A nanobody against 3-hydroxyacyl-ACP dehydratase, substitution by substitution

The surface this nanobody covered on 3-hydroxyacyl-ACP dehydratase, a fatty acid synthesis enzyme from Bacteroidota, was a largely hydrophobic patch where loops, helices and strands met. Nothing was tested at the bench, so all structures and binding effects here were computed.

Target sequence: MTDILPLIPQRAPFVMADTLVSAGDAGATTRFEVRAENMFVVNNRLTEPALIENIAQTAAARMGYLCRQRNEEVPVGFIGAVQSLEIFKLPATGDLLTTTIVIKNQVFDITVIAGKITVNGEDIAQCEMKIFIQSAKQ

Starting nanobody: QVKLEESGGGLVQAGGSLRLSCAASGSTSSIFRIGWFRQAPGKEREFVADINPDGGSTYYADSVKGRFTIYRDNYKNTVYLQMNSLKPEDTAVYYCNAYILGAWVMYWGQGTQVTVSS

Predicted starting complex, target first:
């Protein structure tokens, strides 16, 4: 398991992933504990923007990890679209999120991922996300 | 792409006040939160305060709660940080920051120096 911070540009209070469990060309998995002081916690529940951010940061961490292993510059990425978003419940303070992304397609500068968040095997949220990736320029 | 320009830094005595401004330009509709971090000599950059430009919700670091107030002017894409009851510990370079949900980049201004003397 690898600390997320070296792999993503965000810093407190905008970090919505704790550790990278696994990463490869096919996808990645992260873990994240919902802390009471998290800026996106309202009434002891982590709200929707943090769930989207958790999936997006899992994708960013995968890319950061792979680029570091390959001695490549980490590109800049942006959410272009979130599709088929289902939020089954908002996780509670103290919950440990397990987030898995799977790479569905890569065409030109667009990567399509499927993301899924669970707590103790129970479904929390899922979506497809189109990510626009720009080359790191010099 | 987002460009941020800060102003309003300076030298002030302890107990005094300053107001920082941050003007955002470019793809500003994508900004989810905008605010400030600060960096004192020899220390890491730390969060100070931010605001959601659309909803107006604010968030403050514990060290500045009750002394600093962040507010916005949406028509001009400008965010203000009113800093009251300043302490020498507030001495730092203050950086405007724009946070875009899901982006793999953080946007920063050039920084403005705030120096609080005893």
């Amino acid at each position: 398991m690898t600390d997320i911070l070296p792999l993503i540009p965000q810093r407190a209070p905008f970090v919505m992933a704790d550790t990278l469990v696994s990463a490869g060309d096919a996808g990645a998995t992260t873990r994240f504990e919902v802390r009471a002081e998290n800026m996106f916690v309202v009434n002891n529940r982590l709200t929707e923007p943090a769930l989207i951010e958790n999936i997006a940061q899992t994708a960013a961490a995968r890319m950061g990890y792979l680029c570091r292993q390959r001695n490549e510059e980490v590109p800049v990425g942006f959410i272009g679209a979130v599709q088929s978003l289902e939020i089954f419940k908002l996780p509670a303070t103290g919950d440990l999120l397990t987030t898995t992304i799977v790479i569905k397609n890569q065409v030109f500068d667009i990567t399509v991922i499927a993301g899924k968040i669970t707590v103790n095997g129970e479904d929390i949220a899922q979506c497809e996300m189109k990510i626009f990736i720009q080359s790191a320029k010099q | 792409q987002v460009k941020l320009e800060e102003s309003g830094g300076g030298l002030v005595q302890a107990g005094g006040s300053l107001r920082l401004s941050c003007a955002a330009s470019g793809s500003t509709s994508s900004i989810f939160r905008i605010g400030w971090f600060r960096q004192a000599p020899g220390k890491e950059r730390e969060f100070v305060a931010d605001i959601n430009p659309d909803g107006g919700s604010t968030y403050y670091a514990d060290s500045v709660k009750g002394r600093f107030t962040i507010y916005r002017d949406n028509y001009k894409n400008t965010v203000y940080l009113q800093m009251n009851s300043l302490k020498p510990e507030d001495t730092a370079v203050y950086y405007c920051n724009a946070y875009i949900l899901g982006a793999w980049v953080m946007y920063w201004g050039q920084g403005t120096q705030v120096t609080v003397s005893s």

Numbering ran sequentially along each chain, with no antibody scheme. The binder's CDR3 lay across the site, with W104 against target A59, A60, M63, G77, I131 and I133. CDR1, CDR2 and the framework covered the neighbouring loop residues, including target P13, F14, M39 and F40. Each mutant was made from the baseline, meaning the best design up to that point, and compared with it.

1. Y99L, in CDR3, gave a large predicted loss. The binder's tyrosine had rested against target F14 and E53 and hydrogen-bonded to E53, whereas leucine kept only F14. A shorter side chain without a ring or hydroxyl apparently could not span the gap between the two.

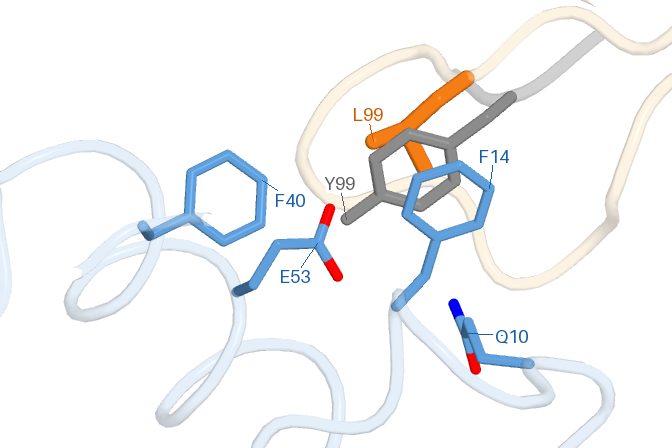
Y99L near target Q10, F14, F40 and E53, with the old side chain in gray, the new one in orange and target residues in blue. Each close-up shows one of several predicted models, with close polar atoms joined by dashes; the text follows the consensus of the predictions, so the two can differ.

2. L101F, also in CDR3, came out as a predicted loss. Leucine had touched the target's helical P49 and E53, while phenylalanine kept P49 and traded E53 for I52. Elsewhere, binder M106 lost target P9, and binder R33 moved from target M39 to F14. The larger, stiffer ring may have nudged the loop out of place.

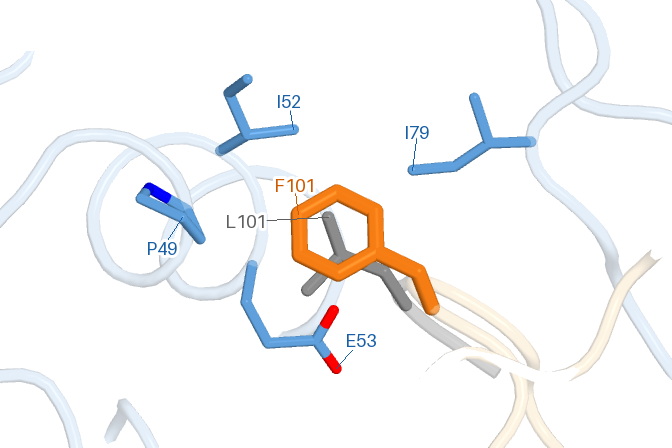
L101F with target P49, I52, E53 and I79.

3. With A103S in CDR3, the predicted loss was large. Serine kept alanine's backbone hydrogen bond to target Q10 but gave up the packing on target F78, and binder W104 lost its hydrogen bond to the backbone of target A56. A small hydroxyl was probably a poor partner for the F78 ring, though the penalty was steep for so modest a change.

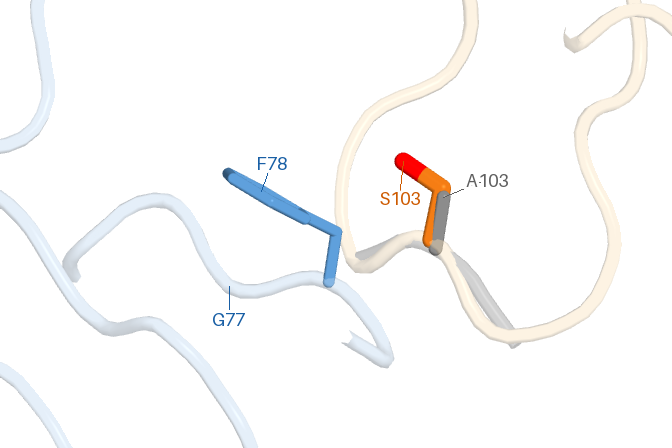
A103S beside target G77 and F78.

4. F32W, in CDR1, led to a large predicted loss. Tryptophan sat against target F40 and P49 just as phenylalanine had, but CDR3 shifted: binder Y99 stopped packing on target E53, binder L101 left target P49, and binder W104 lost its bond to target A56. The double ring seemed too bulky for a spot so close to CDR3.

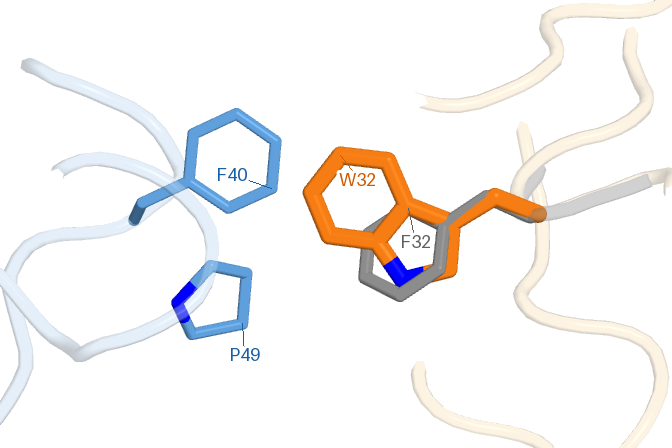
F32W with target F40 and P49.

5. A large predicted loss followed A103L. Leucine only grazed target G77 and F78, and both the backbone bond to target Q10 and the bond from binder W104 to target A56 disappeared. Extra hydrophobic surface bought nothing, perhaps because this branched, nonpolar side chain could not settle without displacing the loop.

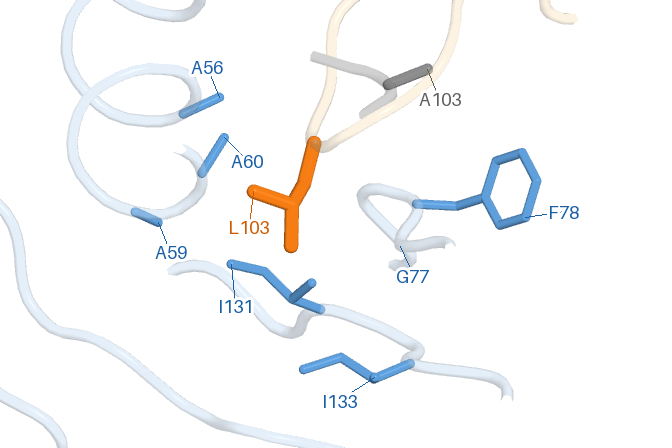
A103L among target A56, A59, A60, G77, F78, I131 and I133.

6. G102K, in CDR3, produced a large predicted loss. Glycine had hydrogen-bonded through its backbone to target E53, but the lysine mutant could not be placed reliably on the target, leaving no contacts to compare. A positive charge near a glutamate might sound attractive, yet the loop plausibly needed glycine's small size or its freedom of backbone angles.

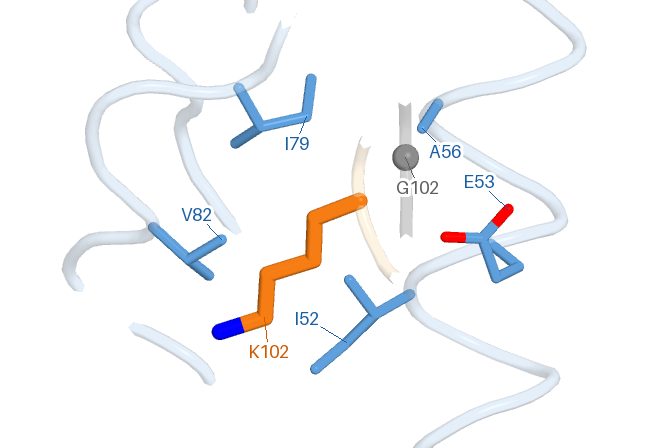
G102K with target I52, E53, A56, I79 and V82.

7. Y59I, in CDR2, was a predicted loss. Tyrosine had lain against target P13 and M39 and hydrogen-bonded to the backbone of target E37. Isoleucine held only M39, and binder F32 also slipped off target P49. The position appeared to use both the reach of the ring and its polar tip.

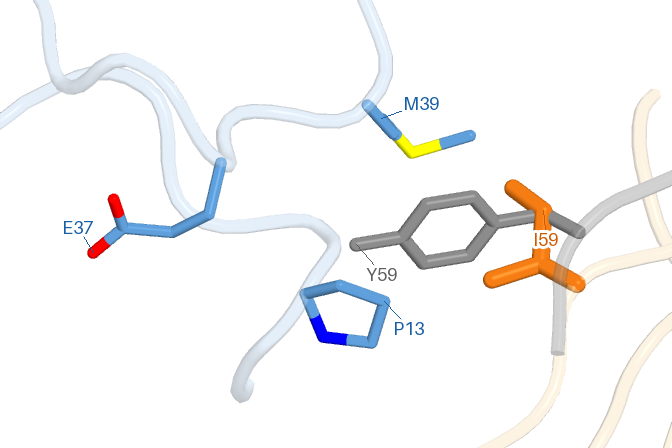
Y59I near target P13, E37 and M39.

8. F32Y brought a predicted gain and became the baseline. Tyrosine packed on target F40 and P49 as phenylalanine had, with no new hydrogen bond, so the contacts did not explain the improvement. Set beside F32W, it suggested room for a hydroxyl but not for a second ring.

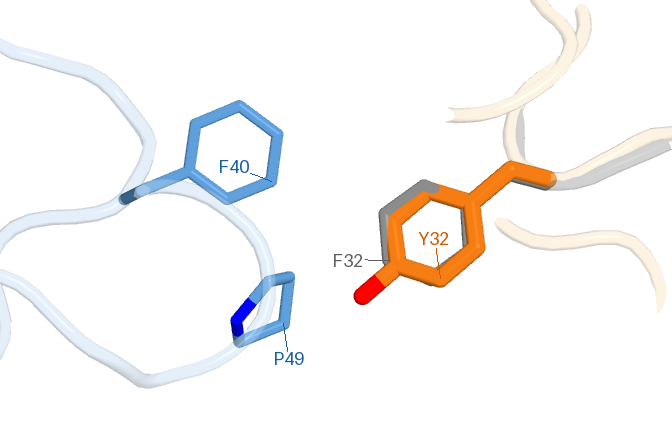
F32Y against target F40 and P49.

9. Y99F, made on the new baseline, resulted in a predicted loss. Phenylalanine kept the packing on target F14 and E53 but had no hydroxyl to bond to E53. Binder W104 also lost a contact it had by then with target V76. The setback was milder than with leucine, which suggested that the ring did much of the work and that the hydrogen bond helped in this version of the loop.

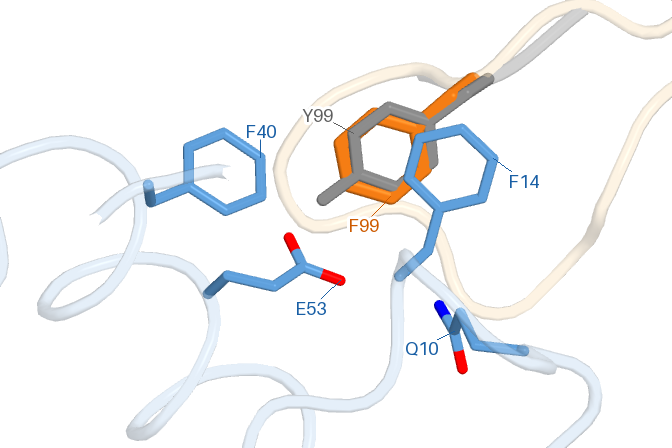
Y99F with target Q10, F14, F40 and E53.

10. For D50T, in CDR2, the result was a predicted gain, and it joined F32Y in the baseline. Aspartate had only brushed target F14 and M39, whereas threonine packed against F14. Replacing a charge with a methyl-bearing side chain likely suited this greasy spot. Binder R33 reached F14 too, but that had also happened in several losing mutants and was unlikely to be the whole explanation.

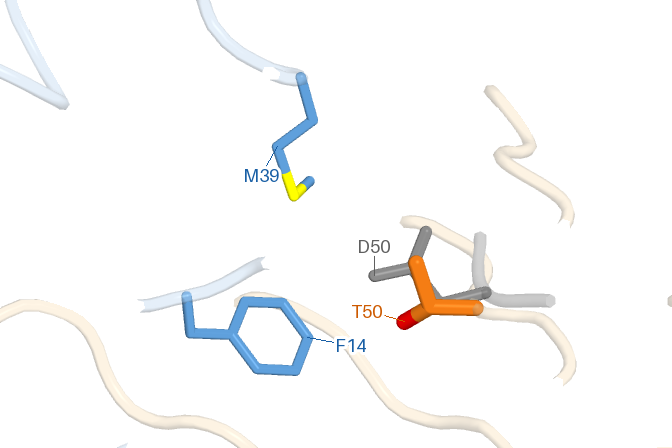
D50T beside target F14 and M39.

11. A103D registered a predicted loss. Aspartate kept the backbone bond to target Q10 and the packing on target F78, and it added a hydrogen bond to the backbone of target I79. However, binder W104 lost target V76. The new bond may not have repaid the cost of stripping water from a charge and adjusting the loop around it.

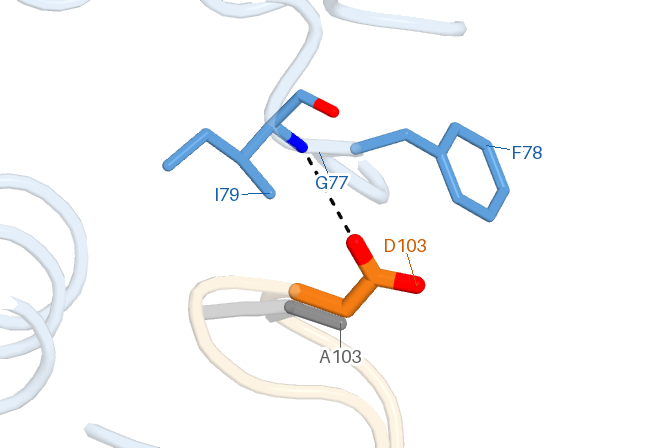
A103D with target G77, F78 and I79.

12. V105P, in CDR3, caused a large predicted loss. Valine had covered target V76 and F78 on the strand, but proline touched only V76. The loop's hydrogen bonds rearranged as well: binder G102 gained a backbone link to target I79, while binder W104 gained one to target Q10 and lost its bond to target A56. Proline restricts the backbone, and it may have imposed a shape that the neighbouring residues of this baseline did not support.

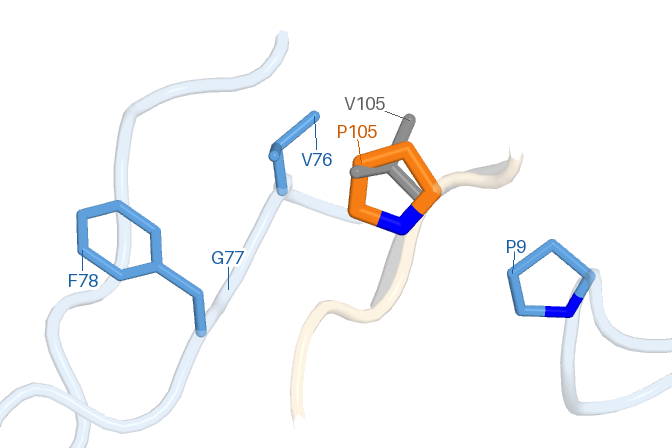
V105P near target P9, V76, G77 and F78.

13. Y107F, at the end of CDR3, left predicted binding essentially unchanged, and the baseline stayed as it was. By this stage the tyrosine merely skimmed target F78, and phenylalanine made no consistent contact. The hydroxyl appeared to matter little at this edge of the site.

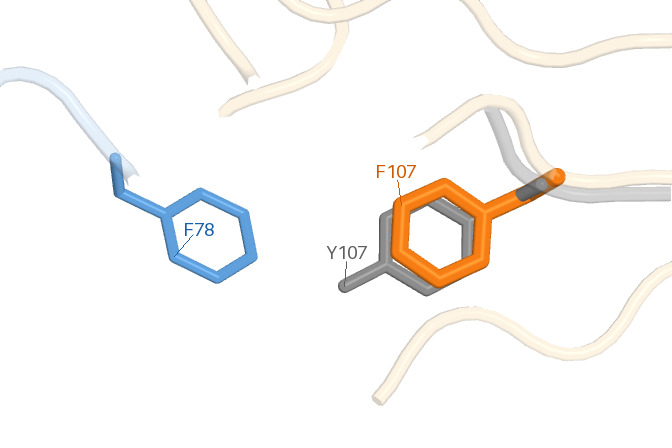
Y107F next to target F78.

14. R33K/N97E/Y107Q amounted to a large predicted loss. In the baseline, R33 of CDR1 had packed on target F14 and M39, while N97 and Y107 of CDR3 had lightly touched target F14 and F78, respectively. The mutant had no dependable binding position. A new negative charge near F14 or the removal of arginine could have hurt, but no single substitution could be blamed.

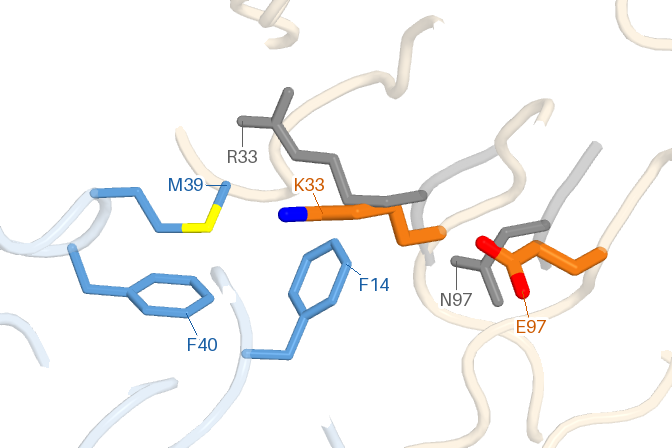
R33K and N97E with target F14, M39 and F40.

15. From T50V/G102Y/Y107F came a large predicted loss. Binder T50 had packed on target F14, G102 had bonded to target E53, and Y107 had been marginal. Once again the complex was too uncertain to read new contacts from. G102Y was the likeliest culprit, since lysine alone there had done similar damage and Y107F alone had been neutral, although T50V was never tested separately.

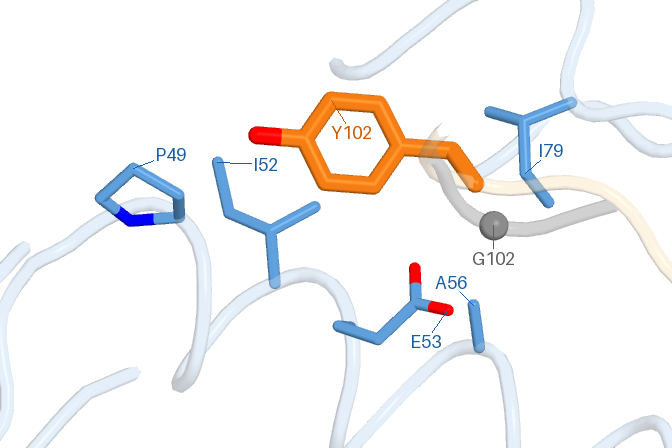
G102Y among target P49, I52, E53, A56 and I79.

16. Y99F/A103D/V105P delivered a predicted gain and became the baseline, although each substitution had been a loss alone. F99 packed on target F14 and E53 without tyrosine's hydrogen bond. D103 kept target Q10 and F78 and added the bond to the I79 backbone. P105 now covered both target V76 and F78, as valine had. Binder L101 picked up target I52, and binder W104 exchanged its bond to target A56 for a backbone bond to Q10. The substitutions may have jointly supported a slightly different loop fit, so the credit belonged to the set.

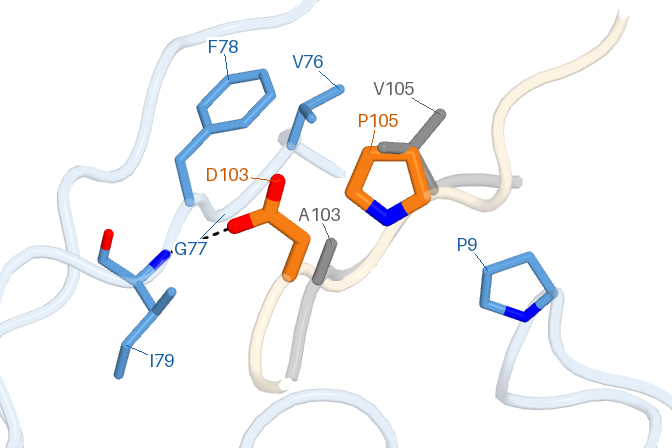
A103D and V105P with target P9, V76, G77, F78 and I79.

The best design overall was F32Y/D50T/Y99F/A103D/V105P, a large predicted gain over the start, with a confidently modelled interface.

Final nanobody: QVKLEESGGGLVQAGGSLRLSCAASGSTSSIYRIGWFRQAPGKEREFVATINPDGGSTYYADSVKGRFTIYRDNYKNTVYLQMNSLKPEDTAVYYCNAFILGDWPMYWGQGTQVTVSS

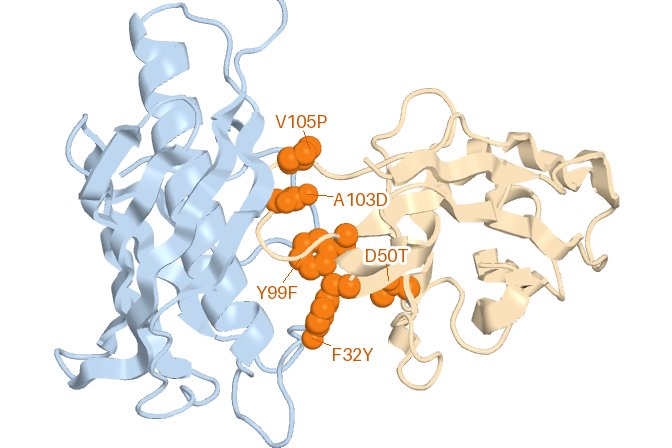
The whole final complex, with the target in pale blue, the binder in pale orange and the side chains that differ from the start as orange spheres.

For this target, the predictions favored a closely fitted CDR3. Binder W104 made the broadest contact, lodged between helix and strands and backbone-bonded to target G77, though it was never substituted. Around it, they favored leucine at binder position 101, glycine at 102 and an aromatic ring at 99 spanning target F14 and E53. F99, D103 and P105 were favored as a group, with Y99, A103 and V105 preferred over any one of those changes alone.

Outside CDR3, the predictions favored tyrosine at binder position 32 against target F40 and P49, tyrosine at 59 reaching target P13, M39 and the E37 backbone, and threonine over aspartate at 50. That threonine joined binder R33, F37, F99 and M106 around target F14, while position 107 tolerated losing its hydroxyl. The things to avoid were bigger rings at 32 or 101, long or bulky side chains at 102, serine or leucine at 103, and aliphatic replacements for the rings at 59 and 99.